A loop threonine, flanked by a leucine and an alanine, marks the site studied here on bacterial large ribosomal subunit protein bL21. The binder is a nanobody. Every structure and binding outcome below is computed rather than measured.

Target sequence: MYAVVVTGGKQYKVAEGDILFVEKLTADVDSTVELDNVLLVGKDNGETVVGKPMVEGAKVTAKVLAQGKAKKVVVFKYKPKKDYRKKQGHRQPYTKIQIEKINA

Starting nanobody: QVQLQESGGGLVQAGGSLRLSCAASGSTLSIYEMGWYRQAPGKEREFVAAITIDGIRVYRDSVKGRFTISRDNAKNTVYLQMNSLKPEDTAVYYCAALYRTYDDYIQYWGQGTQVTVSS

Predicted structure:
Amino acid sequence: MYAVVVTGGKQYKVAEGDILFVEKLTADVDSTVELDNVLLVGKDNGETVVGKPMVEGAKVTAKVLAQGKAKKVVVFKYKPKKDYRKKQGHRQPYTKIQIEKINA
Amino acid sequence: QVQLQESGGGLVQAGGSLRLSCAASGSTLSIYEMGWYRQAPGKEREFVAAITIDGIRVYRDSVKGRFTISRDNAKNTVYLQMNSLKPEDTAVYYCAALYRTYDDYIQYWGQGTQVTVSS
Repeated sequence: MYAVVVTGGKQYKVAEGDILFVEKLTADVDSTVELDNVLLVGKDNGETVVGKPMVEGAKVTAKVLAQGKAKKVVVFKYKPKKDYRKKQGHRQPYTKIQIEKINA
Repeated sequence: QVQLQESGGGLVQAGGSLRLSCAASGSTLSIYEMGWYRQAPGKEREFVAAITIDGIRVYRDSVKGRFTISRDNAKNTVYLQMNSLKPEDTAVYYCAALYRTYDDYIQYWGQGTQVTVSS
């Protein structure tokens, strides 16, 4: 069984046990995330439940594994040097989560 | 700039329920990630629950299944429904608003409301 969920304006196709790097969430490690914005559920029997726009009553839970920042790919080079020096070392915040359960 | 005021705290028996409210003024809550934190005497302030702008909810492990965070942007208010309260939940509860920028964030705090759970 899988679900398509939305968090941070992005869609993710997820199954139980999957590890995701999502837009930063306010949380301590070991916190539980409720991903209630479920667009679609694909069941093991091949049936697909499609949301209008969300699947009512569907919920995906996940565990926060880590909070971090990652270095962004590619810096635009047509800007003045002092702008790029100010942005050197910028790292995009993320939250690492592991999908625990898909309740559909 | 946003001002936050908590209410709904009080004394309650173990196993009981309380509903905290956090009313905002000076700005609309729709642009903030909102959260609840708590601080017991002699301890550091700790995360309890948060809700994002798009409605994703996050809970401290010790409160999941007992506490529910919600927001009502039309009323400019955030709630924390607390069920099955335990003495360990005794603390001052703070509402917080977080506005994320490109490289940083701005965090605003309420004044807190006391919750006391007797055994």

Numbering is sequential along each chain and follows no antibody scheme. That threonine is target T26, and at the start it hydrogen-bonds with binder E33 in CDR1 and R100 in CDR3. In CDR2, binder R57 and Y59 pair backbone to backbone with target strand residues E34 and T32. Each mutant is made from, and compared with, the best design so far, called the reference. Substitutions are always in the binder.

## Mutant 1: A50N

For A50N, the computed result is tighter binding. This CDR2 position rests against target T26 as either alanine or asparagine. An amide may suit the threonine's polar groups, but the unchanged contact does not explain the gain. A50N is carried forward.

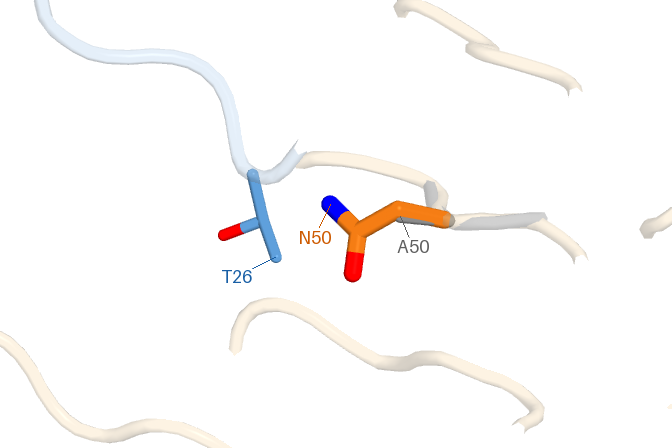
A50N beside target T26, with the old side chain gray, the new one orange and the target blue. The close-ups each come from a single predicted structure, whose polar contacts are dashed; a bond that most other predictions lack is treated as absent in the text.

## Mutant 2: I56W and L98Y

With I56W and L98Y, predicted binding moves sharply downward. In CDR2, I56 touches target T7 and L35; tryptophan also reaches V6, L25, V33 and I97 and hydrogen-bonds to the V6 backbone. In CDR3, Y98 settles against target T26, which binder F47 and N50 cease to touch. Two bulky rings may distort the fit despite adding contacts. Neither is kept.

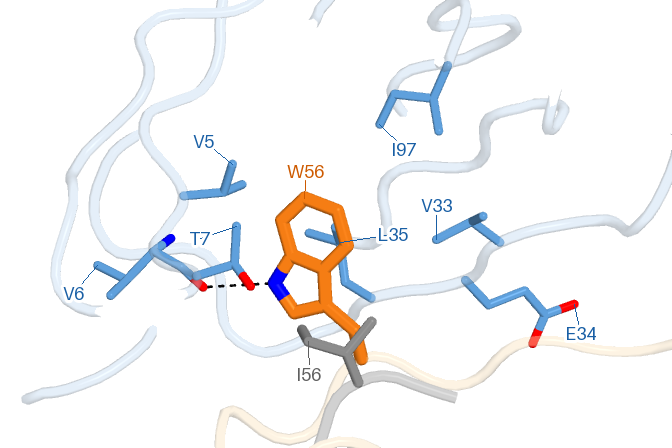
I56W among target residues including V6, T7, V33, L35 and I97.

## Mutant 3: R100Q and D103Y

The prediction for R100Q with D103Y is reduced binding. In CDR3, Q100 loses arginine's contact with target K24 and its hydrogen bond to T26. Y103 trades aspartate's hydrogen bond to target H90 for contact with K77 and Q88. Either loss could be responsible, and the reference stands.

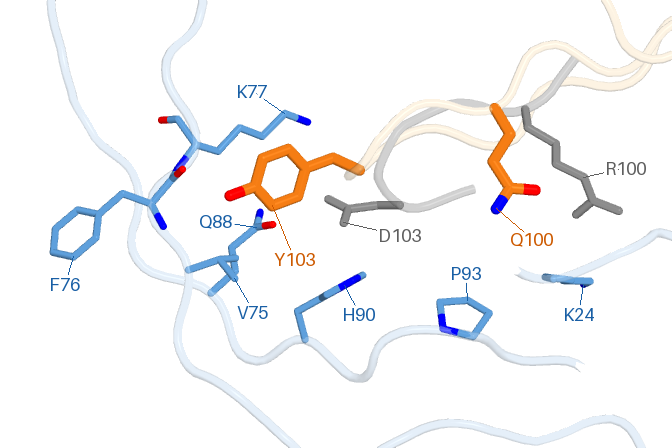
R100Q and D103Y with target K24, K77, Q88 and H90.

## Mutant 4: R100F and D103S

Modelled binding deteriorates greatly with R100F and D103S. The mutant cannot be placed reliably on the target, so its contacts are unknown. Phenylalanine cannot supply arginine's hydrogen bond to target T26, and serine may be too short to reach target H90. Both are dropped.

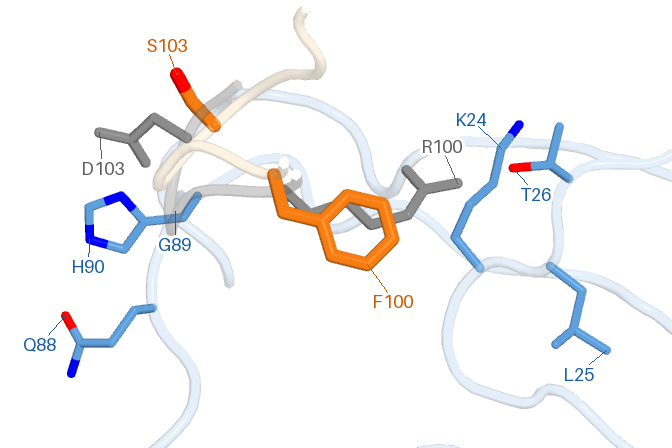
R100F and D103S with target K24, T26 and H90.

## Mutant 5: S30I, T52N and Q107K

Together, S30I, T52N and Q107K give tighter computed binding. In CDR2, N52 lies against target L25, which threonine only grazes. K107 in CDR3 just reaches target T26, while position 30 in CDR1 makes no lasting contact either way.

Neighbours shift too. Binder Y32 now meets target E23 and hydrogen-bonds to the K24 backbone, and binder E33 touches target L25. Binder F47 and N50 no longer lean on target T26, nor binder R100 on target K24. No single substitution can be credited, and all three enter the reference.

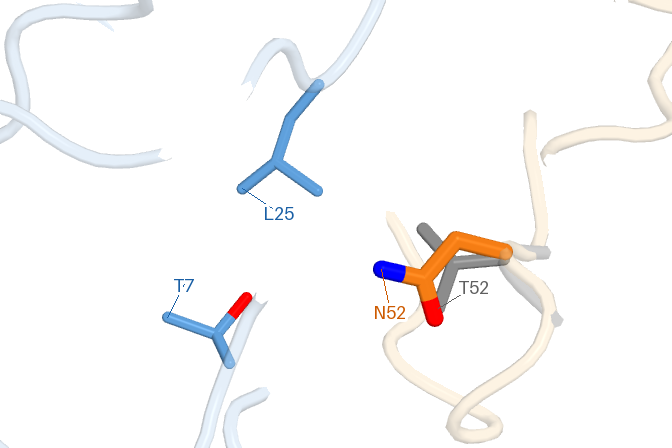
T52N with target T7 and L25.

## Mutant 6: D104N

D104N moves predicted binding in neither direction to speak of. The CDR3 aspartate touches target H90 and asparagine does not, which suggests that this contact contributes little. The reference keeps D104.

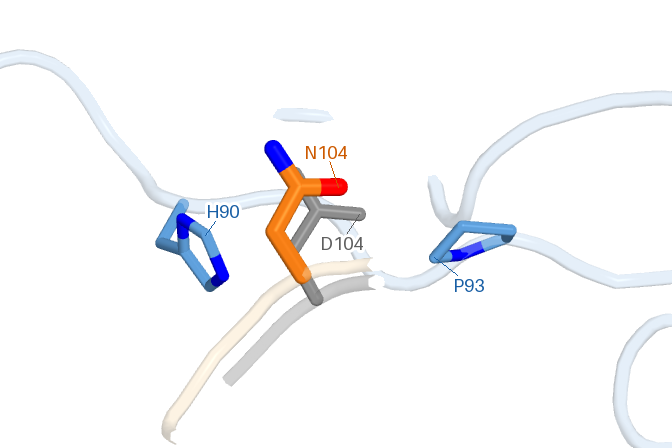
D104N with target H90 and P93.

## Mutant 7: V58A

V58A is predicted to reduce binding. The CDR2 valine sits against target A27, S31 and V33, whereas alanine reaches only V33. Binder N50 regains contact with target T26, but binder E33 loses target L25. Removing two methyl groups probably leaves this largely nonpolar patch underfilled, and valine stays.

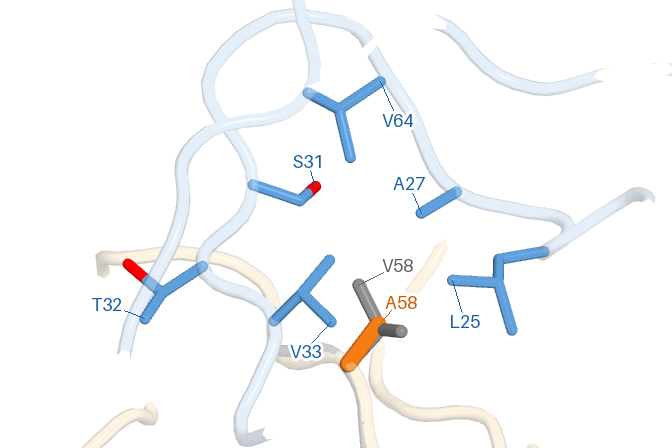
V58A with target L25, A27, S31 and V33.

## Mutant 8: I56T and K107R

Modelled binding improves over the reference with I56T and K107R. T56 keeps isoleucine's contacts with target L25 and L35, gives up N37, and forms a hydrogen bond to T7. Threonine plausibly suits this mixed surface by offering both a methyl and a hydroxyl. R107 hydrogen-bonds to target T26, though it lies near the like charge of K24.

Binder D54 also exchanges its backbone hydrogen bond to target N37 for contact with V6 and T7. Binder Y32 gains target G8, while binder E33 loses target L25. Both substitutions are carried forward.

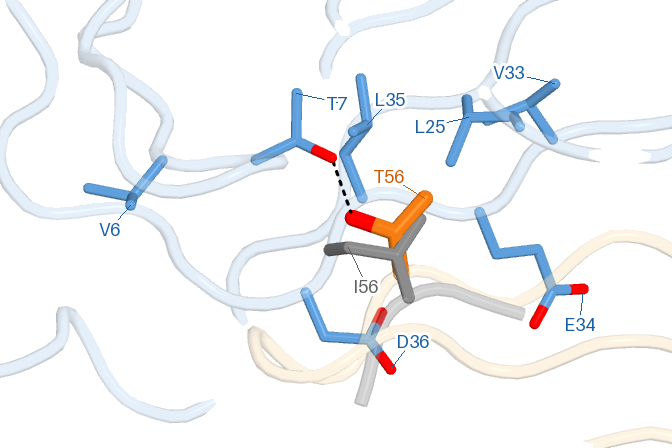
I56T with target T7, L25 and L35.

## Mutant 9: E33Q

For E33Q, computed binding is far weaker. The glutamate hydrogen-bonds to both the backbone and side chain of target T26. Glutamine holds no stable contact, and the nanobody adopts a different pose. The two side chains are nearly the same size, so the carboxylate, with its charge and two accepting oxygens, is probably what matters. E33 stays.

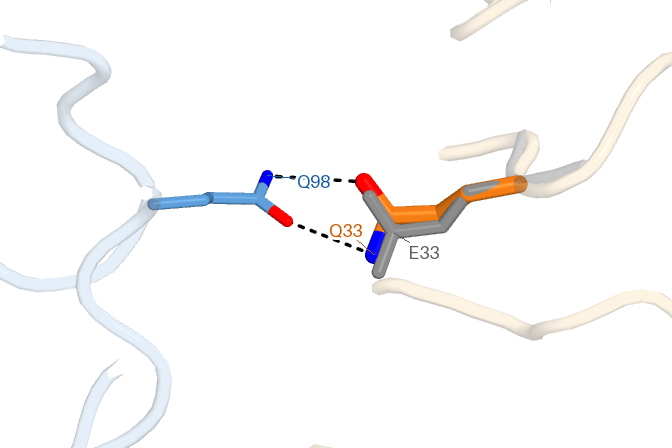
E33Q with target Q98, the earlier binder overlaid on the mutant's pose.

## Mutant 10: V58Q and R107Q

V58Q with R107Q sends predicted binding steeply downward, and no dependable pose emerges. In the reference, V58 nestles among target L25, A27 and V33, where a longer, polar side chain would probably fit badly. The hydrogen bond from binder R107 to target T26 is also at stake, and this mutant alone cannot separate the two effects. Neither substitution is kept.

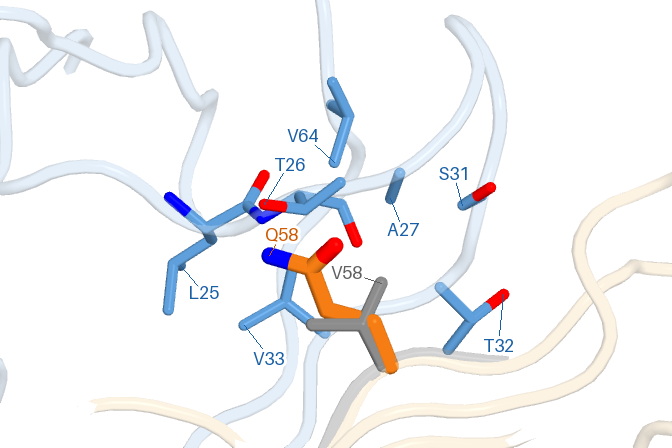
V58Q overlaid on the reference pose, with target L25, A27 and V33.

## Mutant 11: Y32I, D54L and L98Q

The prediction for Y32I, D54L and L98Q is greatly reduced binding, with no trustworthy placement. In the reference, Y32 hydrogen-bonds to the target backbone at K24, and binder D54 does so at G8 and G9. Isoleucine and leucine side chains can make no such bonds. Binder L98 also touches target K24, so any of the three changes could contribute. All are discarded.

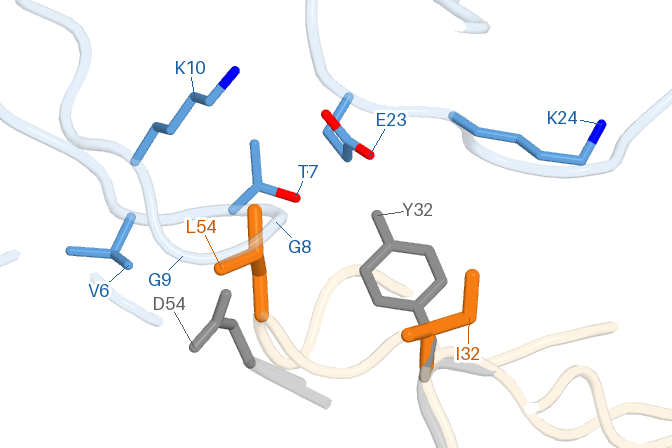
Y32I and D54L overlaid on the reference pose, with target G8, G9, E23 and K24.

## Mutant 12: E33L, G55H and R57I

Modelled binding deteriorates severely with E33L, G55H and R57I, leaving the pose uncertain. L33 lacks the carboxylate that holds target T26, and I57 cannot form arginine's salt bridge to target D36. H55 adds bulk where glycine just brushes target E34 and D36. E33Q makes position 33 a likely cause without clearing the others. The reference stands.

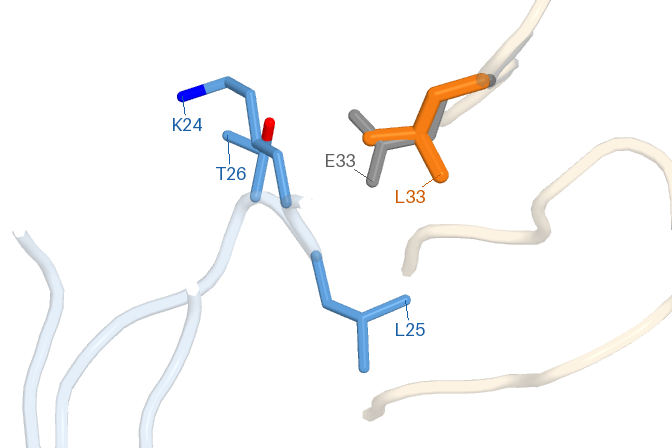
E33L overlaid on the reference pose, with target K24, L25 and T26.

## Mutant 13: R107Q

For R107Q alone, computed binding is essentially unaltered. Glutamine gives up the hydrogen bond to target T26 but also removes a positive charge near target K24, and the effects may cancel. This points to V58Q as the main problem in mutant 10, and suggests that I56T matters more than its partner in mutant 8. The reference retains R107.

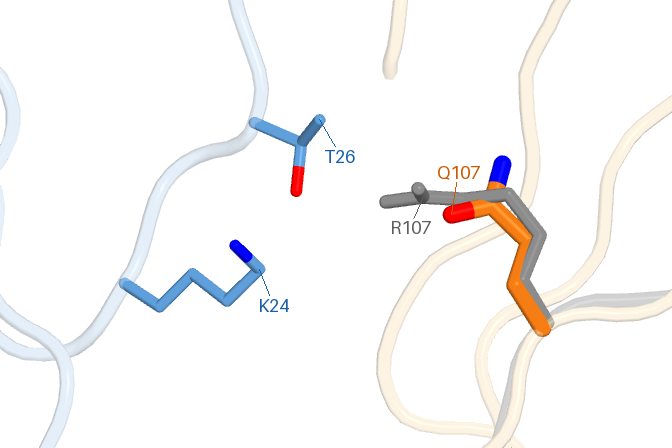
R107Q with target K24 and T26.

## Mutant 14: Y32F and N50H

With Y32F and N50H, predicted binding falls a long way, and the model settles on no reliable arrangement. Phenylalanine lacks the hydroxyl through which binder Y32 bonds to the target K24 backbone. Binder N50 by now hydrogen-bonds to the target T26 backbone, a geometry that the larger histidine may not reproduce. Either could explain the fall, and neither is kept.

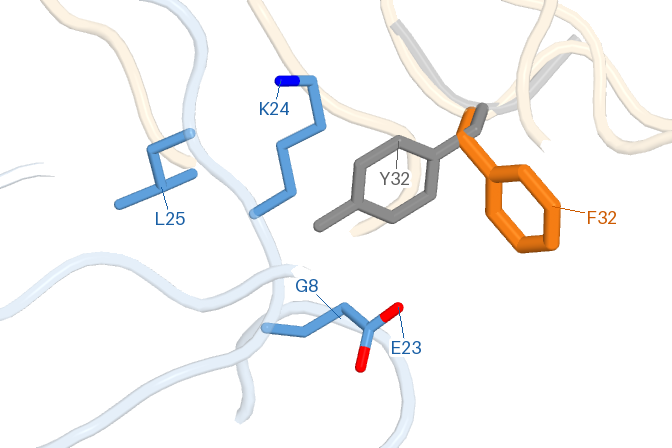
Y32F overlaid on the reference pose, with target G8, E23 and K24.

## Mutant 15: V58T

V58T is predicted to reduce binding greatly, and yields no credible pose. Threonine has nearly the shape of valine, but would bring a hydroxyl against target L25, A27 and V33. Burying that group without a partner probably costs more than the gap left by alanine, which agrees with the result for glutamine. Valine again stays.

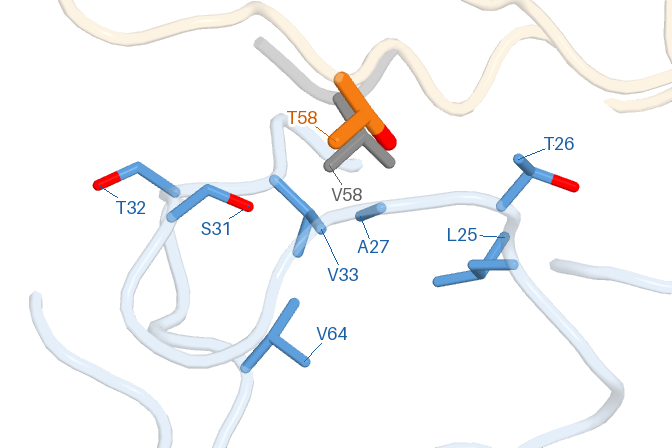
V58T with target L25, A27, V33 and V64.

## Mutant 16: D54T, Y59M and R107L

Modelled binding deteriorates sharply with D54T, Y59M and R107L, and the new contacts cannot be read. T54 may fail to replace aspartate's hydrogen bonds to the target G8 and G9 backbone. M59 could in principle keep the backbone bond to target T32, but lacks the ring that tyrosine offers target E34. The L107 side chain cannot hydrogen-bond to target T26. The cause is unresolved, and all three are dropped.

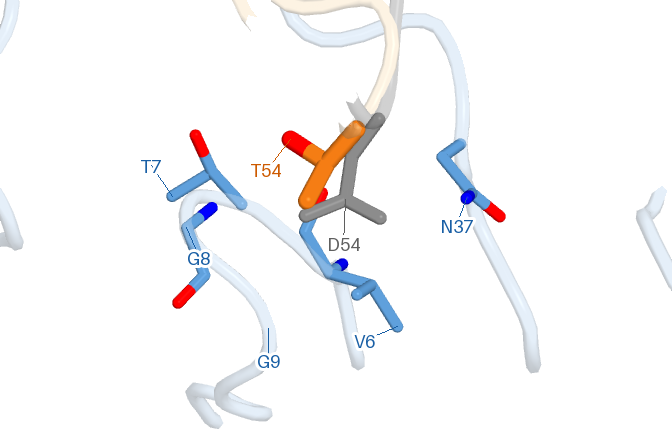
D54T overlaid on the reference pose, with target V6, T7, G8 and G9.

## Mutant 17: R57I and R107N

For R57I with R107N, computed binding is much weaker, with no convincing placement. Isoleucine removes the charge that pairs with target D36 and may disturb the backbone pairing with E34. Asparagine is probably too short to reach target T26. Since position 107 tolerates glutamine, R57I is the likelier cause, although it is never tested alone. The reference stands.

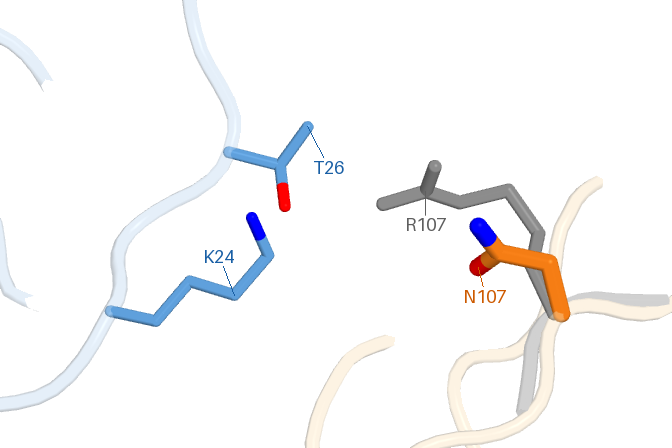
R107N overlaid on the reference pose, with target K24 and T26.

## What this target wants from a binder

The best design is mutant 8, which carries S30I, A50N, T52N, I56T and Q107R relative to the starting nanobody and is predicted to bind far better than it.

Final sequence: QVQLQESGGGLVQAGGSLRLSCAASGSTLIIYEMGWYRQAPGKEREFVANINIDGTRVYRDSVKGRFTISRDNAKNTVYLQMNSLKPEDTAVYYCAALYRTYDDYIRYWGQGTQVTVSS

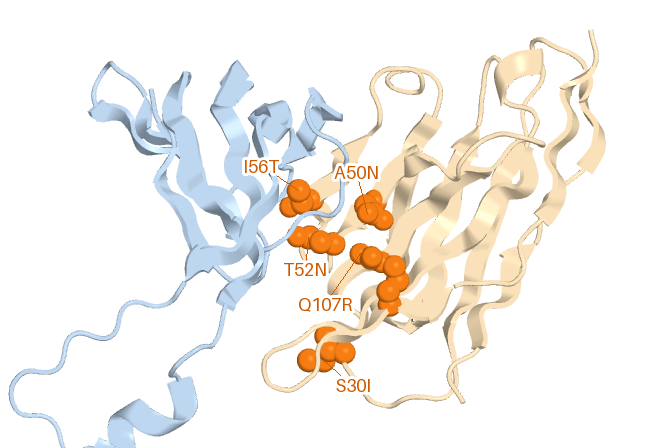
The final complex, with the target pale blue, the binder pale orange and the side chains that differ from the start as orange spheres.

The predictions most clearly favor two binder residues tested by single substitutions: glutamate at 33, holding the backbone and side chain of target T26, and valine at 58, filling the nonpolar patch of target L25, A27 and V33.

Evidence elsewhere comes mostly from combined substitutions and is less certain. It favors compact polar side chains in CDR2: asparagine at 50 for the target T26 backbone, asparagine at 52 and threonine at 56 for target T7 and L25, and aspartate at 54 for the target G8 and G9 backbone. It also supports keeping binder Y32 against target K24, binder R57 and Y59 along the target strand, with the arginine paired to D36, and binder R100 and D103 facing target E23 and H90 respectively. Binder positions 104 and 107 appear more forgiving, each accepting an amide with little change.

The predictions argue against neutralizing position 33, shrinking position 58 or making it polar, placing large aromatics at both 56 and 98, and replacing hydrogen-bonding side chains with hydrophobic ones. As E33Q and V58T show, preserving a side chain's shape is not enough to preserve predicted binding when its chemistry changes.